Biochemist: The target is an MmcQ/YjbR family DNA-binding protein from a Chloroflexota bacterium.

Target sequence: MHAVVSAKTAKAQLRKYALTFDGAEEAHPWGENVTKVRGKVFVFFGVDDDKSEWLMGVKLTRSLLYARSLPIVEAMGYGLGKSGWCSVKRPKGAIDMALMKDWIAESYEAVGPKRKVGAKRQGHMTGAR

Starting minibinder sequence: QEEAEDIDELMKKIEKAIEKIEKKAEEEDFDANEVLSELHLPPQFLFVLERVLKRRMAKGLSKRLSPGRFNAIMQVLEKLRKQ

The two are predicted to dock like this:
Amino acid sequence: MHAVVSAKTAKAQLRKYALTFDGAEEAHPWGENVTKVRGKVFVFFGVDDDKSEWLMGVKLTRSLLYARSLPIVEAMGYGLGKSGWCSVKRPKGAIDMALMKDWIAESYEAVGPKRKVGAKRQGHMTGAR
Amino acid sequence: QEEAEDIDELMKKIEKAIEKIEKKAEEEDFDANEVLSELHLPPQFLFVLERVLKRRMAKGLSKRLSPGRFNAIMQVLEKLRKQ
């Protein structure tokens, strides 16, 4: 039932999840995959392969201290760590996909529109592209 | 005193670094250490820069970048990742 999900498969599933958020758009600057909301990156995925040490980059708020207590999480350098940006590495064992999705949602909340989403929901719901 | 609150700022720096590297690689006085020494990128993003340059070389988009200059850039990037 619980087969080990490869890093490549995990990234594909997480990318699909990130794109379900209102206003989320995929981009590929120089071949590196990111998900944006209102022109701002809220998840950095990079490349889809099993050799990558990194799963994703996300901005955390409420989960920040917990996440940084984990061996797979590092503060992102270049000052981004002060703003809650974290680099999430591939774990040795199974990937906790529910936790990763929770962090993507948190990053969307931290980067994306604050509380008011009514007027801009038009045309940005799923499948609008 | 390096600060960024927005990953988009870091990504813009990477984009400009790619453009600068390829432009400088066409000059007679090219020096990989000089060009790369001021980047101060996180290790994760030094890997990004390396992949991007390799992809551009493979696609023929960096035709003026000689094999020797490309190798010099790769060696400097590797050293920066280990610091």

All structures and binding effects here are computed estimates, untested by experiment.

Assume A4->H/R55->L is introduced into the binder. Is binding predicted to drop?

Structural biologist: Yes, it is predicted to drop, so the starting design remains the baseline. Binder A4 makes a backbone hydrogen bond with target Y78, while R55, in the binder's third helix, forms a salt bridge with target E32 and a hydrogen bond to the W30 backbone. Leucine's side chain can do neither, which may explain the loss, but the variant has no reliable pose and either mutation could be responsible.

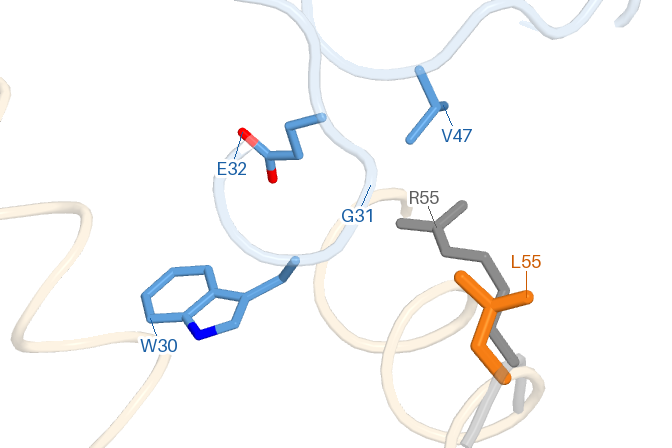
R55->L beside target W30, G31, E32 and V47, with the old side chain gray, the new one orange and target residues blue. The close-ups each come from a single predicted structure, whose polar contacts are dashed; the text counts only contacts that most of the models share.

Biochemist: True or false: A4->P/I7->M strengthens binding.

Structural biologist: True, predicted binding improves, and this becomes the baseline. In the binder's opening loop, position 4 shifts its backbone hydrogen bonding from target Y78 to G79 and L80. In the first helix, M7 keeps target V41, M76 and W85 and trades L80 for F44. Proline may steady the loop while flexible methionine fits the hydrophobic patch, though their contributions cannot be separated.

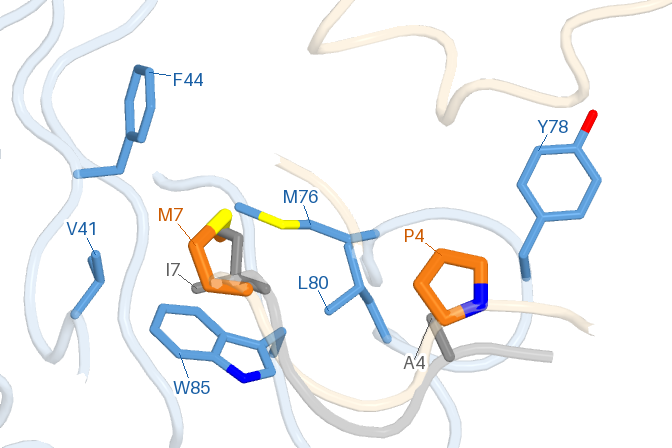
I7->M and A4->P with target V41, F44, M76, Y78, L80 and W85.

Biochemist: With E3->H/F45->Q, does the binder become less sticky?

Structural biologist: Yes, it is predicted to be far less sticky. Binder E3 lies against target Y78 and hydrogen-bonds to the G79 backbone, and F45, in the third helix, nestles among target F44, W54 and M76. The variant cannot be placed reliably. Putting a polar amide in that hydrophobic cluster is a plausible cause, though E3->H may contribute.

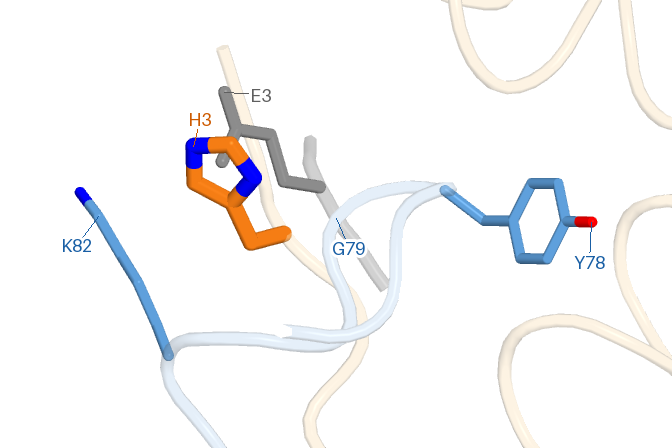
E3->H with target Y78, G79 and K82.

Biochemist: Does E5->L/H40->E/F45->P/R51->I bind more tightly than the baseline?

Structural biologist: No, computed binding is much weaker, and no convincing pose emerges. The binder gives up the F45 ring and the salt bridge from R51 to target E32, and proline may distort the third helix. Loop residues E5, by target G79 and S83, and H40, grazing target Y78, change too, so the cause is not isolated.

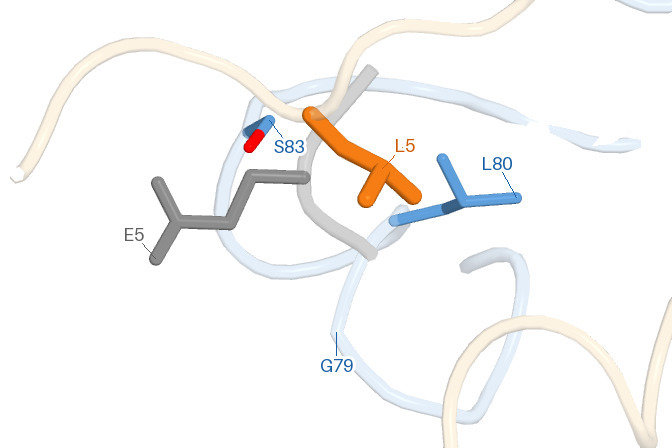
E5->L with target G79, L80 and S83.

Biochemist: Evaluate M11->L/V52->A against the baseline.

Structural biologist: It probably outperforms the baseline, and both mutations carry forward. In the first helix, M11 touches target P29, W30 and V41, whereas L11 touches W30 and F44. In the third helix, the smaller A52 still meets target W30. Together they may fit more comfortably around that tryptophan.

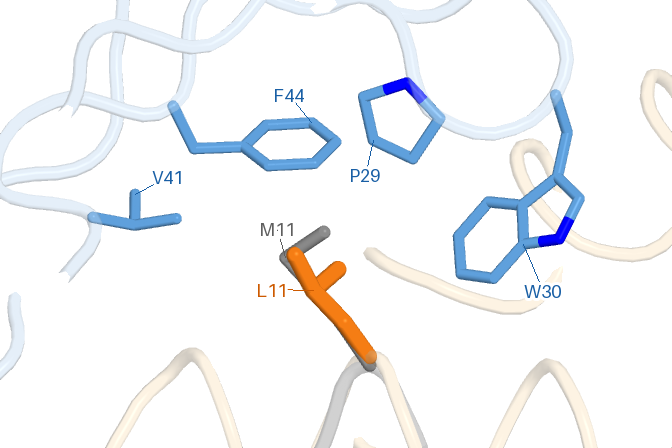
M11->L with target P29, W30, V41 and F44.

Biochemist: Suppose D6->T is introduced. Is binding predicted to drop?

Structural biologist: No, it is predicted to rise, giving a new baseline. This binder loop position loses its salt bridge with target K40, and threonine only brushes target L80 and W85. A hydrogen bond from the binder's L41 backbone to target Y78 also disappears. The contacts do not explain the gain.

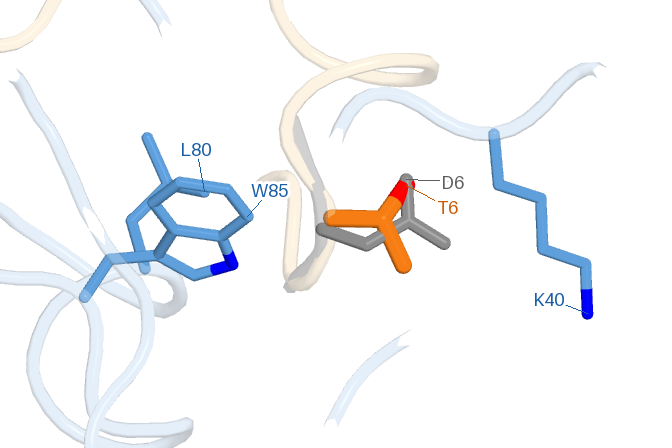
D6->T with target K40, L80 and W85.

Biochemist: True or false: P4->A/L11->K strengthens binding.

Structural biologist: False; modeled binding gets far weaker, and the binder sits differently. Its P4 bonds to the backbone of target L80 and its L11 rests on target W30, whereas A4 only skims target K40 and K11 meets target P29. A charge is probably unwelcome in that hydrophobic site, although losing proline may also matter.

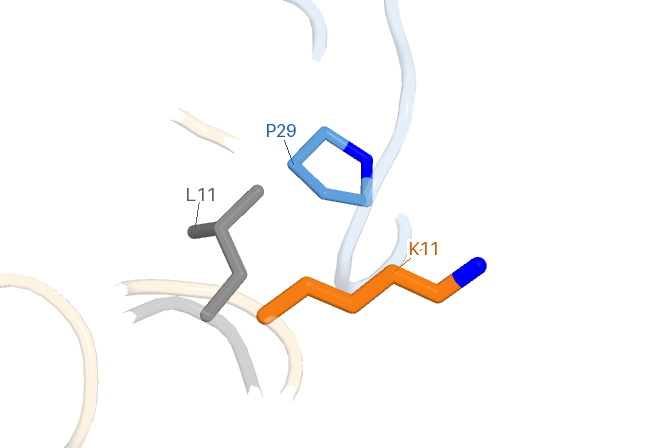
L11->K with target P29, the old binder laid onto the new pose.

Biochemist: Does Q44->L/R55->G make the binder less sticky?

Structural biologist: Yes, far less sticky by prediction, with no dependable pose. Binder Q44 contacts target W54 and M76 and hydrogen-bonds to the A75 backbone, while binder R55 holds target W30, G31 and E32. The mutations strip polar side chains from both ends of the third helix's binding face, and glycine may also loosen that helix.

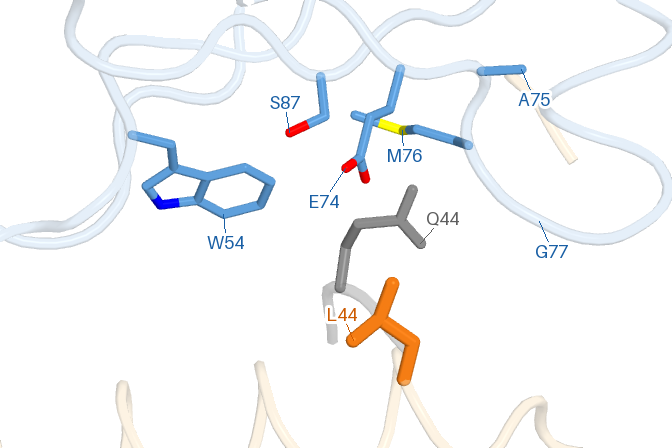
Q44->L with target W54, A75, M76 and S87, the variant laid onto the earlier design's pose.

Biochemist: Does the H40->R design bind more tightly than the baseline?

Structural biologist: No, predicted binding is essentially unchanged, so the baseline stays. Arginine in this binder loop lies against target Y78, which histidine hardly reaches, but the added contact brings no evident benefit.

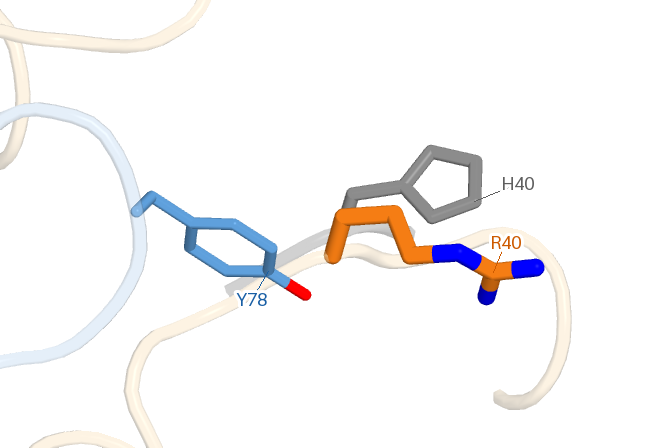
H40->R with target Y78.

Biochemist: How does E5->Y/L11->M compare with the baseline?

Structural biologist: It probably underperforms. Binder Y5 keeps the backbone hydrogen bond to target S83 and adds contacts with Y78, G79 and L80, while binder M11 reaches target P29 and V41 as well as W30. However, binder P4 loses its backbone bond with target L80, and binder E3 and D8 lose their packing against target Y78 and V41, respectively. The new contacts may come at the expense of more useful ones.

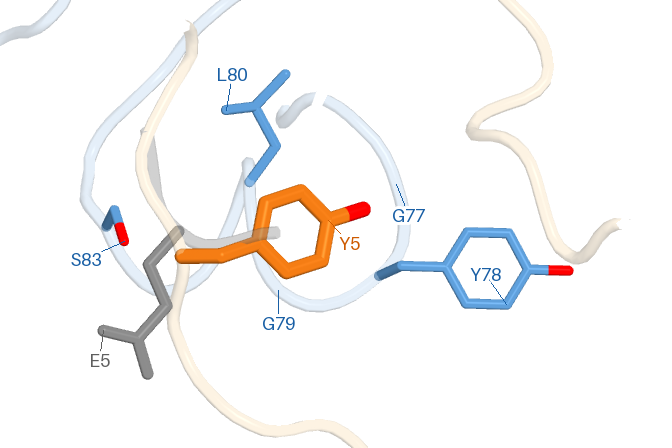
E5->Y with target Y78, G79, L80 and S83.

Biochemist: Assume E5->K is introduced. Is binding predicted to drop?

Structural biologist: No, it is predicted to stay level, and the baseline is retained. Binder position 5 bonds to target S83 through its backbone in both designs, which may be why reversing the side chain's charge matters so little.

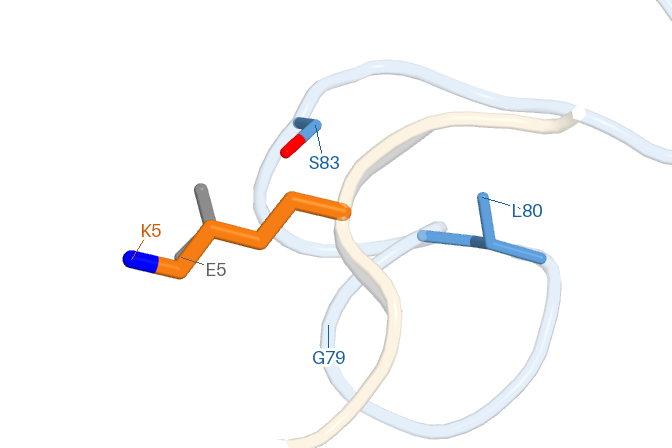
E5->K with target G79, L80 and S83.

Biochemist: True or false: E15->D/Q44->D strengthens binding.

Structural biologist: False; computed binding is about the same, so the baseline holds. In the first helix, D15 touches and hydrogen-bonds to target W30, which E15 only grazes. Binder D44 keeps target W54 and gains a hydrogen bond to S87, but loses A75 and M76 and sits near the negative charge of target E74. Gains and losses may cancel.

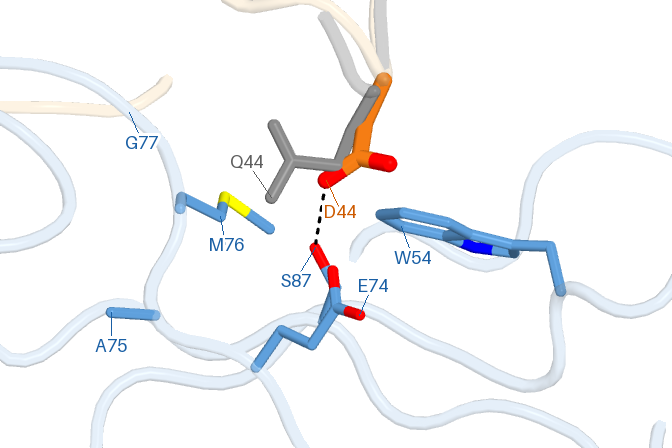
Q44->D with target W54, E74, A75, M76 and S87.

Biochemist: With E5->K/L39->I/H40->R/Q44->D, does the binder become less sticky?

Structural biologist: No, it is predicted to become stickier, and all four mutations enter the baseline. Binder D44 again trades target A75 and M76 for S87, but now also forms a salt bridge with target K89, which may offset repulsion from nearby E74. Binder K5 keeps its backbone bond to target S83, while binder I39 and R40 make no lasting target contact. The salt bridge is an attractive explanation, but no mutation earns the credit alone: E5->K and H40->R are neutral singly, Q44->D is neutral alongside E15->D, and L39->I is not isolated.

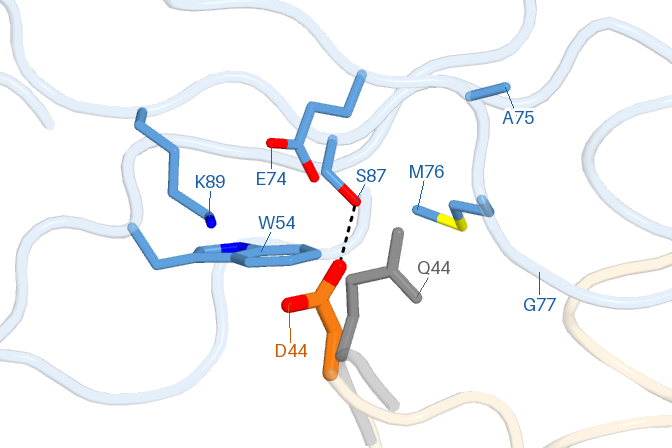
Q44->D with target W54, E74, A75, M76, S87 and K89.

Biochemist: Does E3->V/M7->L/D8->F/A52->L bind more tightly than the baseline?

Structural biologist: No, binding is expected to be far weaker, and the pose is uncertain. All four binder positions touch the target: E3 at Y78 and G79, M7 in the hydrophobic patch, D8 at K40 and V41, and A52 at W30. Phenylalanine cannot reproduce aspartate's hydrogen bond to the target's V41 backbone, and bulkier residues at 8 and 52 may crowd the interface, but any of the four could contribute.

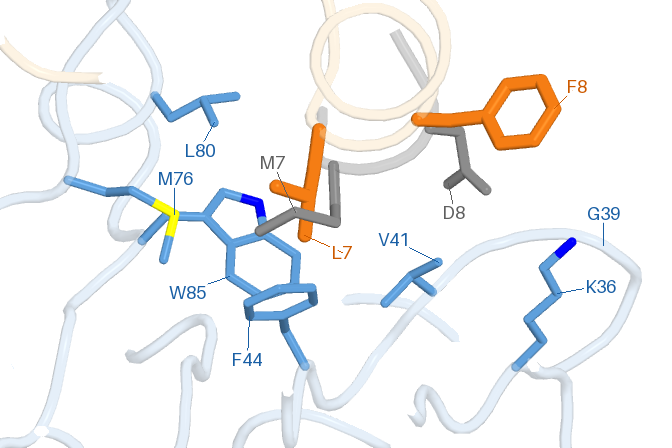
M7->L and D8->F with target K36, G39, V41, F44, M76, L80 and W85.

Biochemist: Evaluate D29->G/L36->M against the baseline.

Structural biologist: It probably underperforms. Neither binder position, 29 in a loop or 36 in the second helix, consistently touches the target before or after, so contacts do not explain the loss. An effect on the binder's own fold is possible.

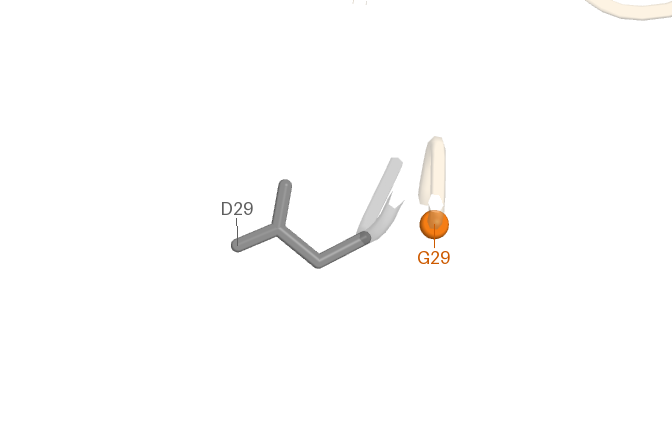
D29->G, with no target residue close enough to be drawn.

Biochemist: Suppose E28->P/V35->T is introduced. Is binding predicted to drop?

Structural biologist: No, it is predicted to stay level, and the baseline stands. Binder loop position 28 and second-helix position 35 have no persistent target contact in either design, which may be why these changes are tolerated.

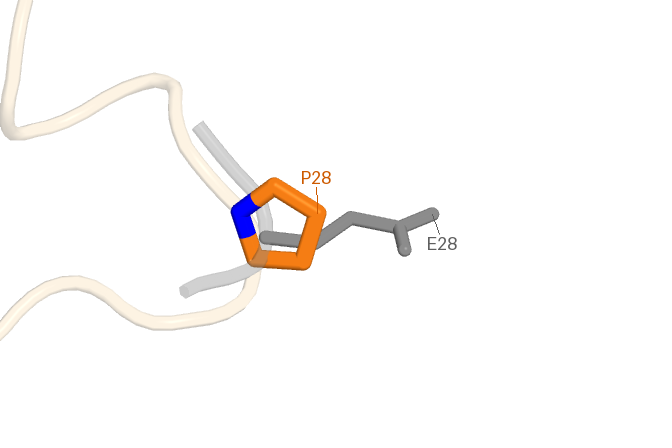
E28->P, with no target residue near enough to be shown.

Biochemist: Which design is best overall?

Structural biologist: The one carrying A4->P/E5->K/D6->T/I7->M/M11->L/L39->I/H40->R/Q44->D/V52->A. It is predicted to bind far better than the start, with a confidently modeled interface.

Final sequence: QEEPKTMDELLKKIEKAIEKIEKKAEEEDFDANEVLSEIRLPPDFLFVLERALKRRMAKGLSKRLSPGRFNAIMQVLEKLRKQ

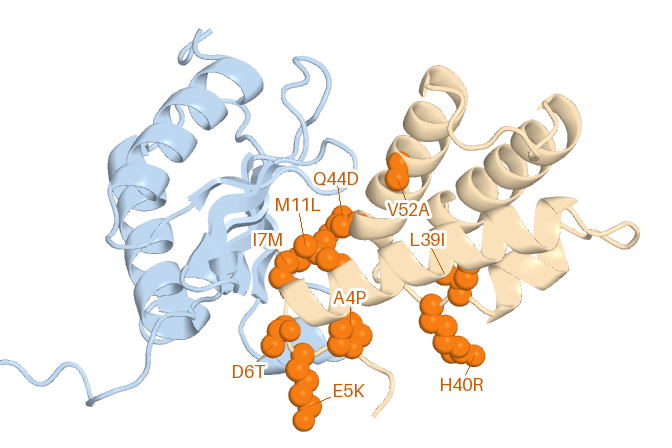
The whole final complex, with the target pale blue, the binder pale orange and side chains that differ from the start as orange spheres.

Biochemist: What does this target want from a binder?

Structural biologist: The predictions favor a hydrophobic center. Binder M7 fits against target V41, F44, M76 and W85, and the binder's aromatic F45 against target F44, W54 and M76. Aliphatic binder residues L11, I14, I18, V48 and a small A52 surround target W30.

Around that center, they favor matched polar groups: binder R51 and R55 for target E32, binder D8 for the target's V41 backbone, and binder D44 for target S87 and K89, though glutamine also serves at 44. The binder's opening loop, with proline at 4, hydrogen-bonds along target G79, L80 and S83, and threonine is preferred to aspartate at 6.

They disfavor designs that replace binder F45 or R55, put a charge at 11, or add bulk at 8 and 52, although each warning comes from combined mutations. Extra contacts alone do not ensure better predicted binding, and positions that never hold the target can still matter.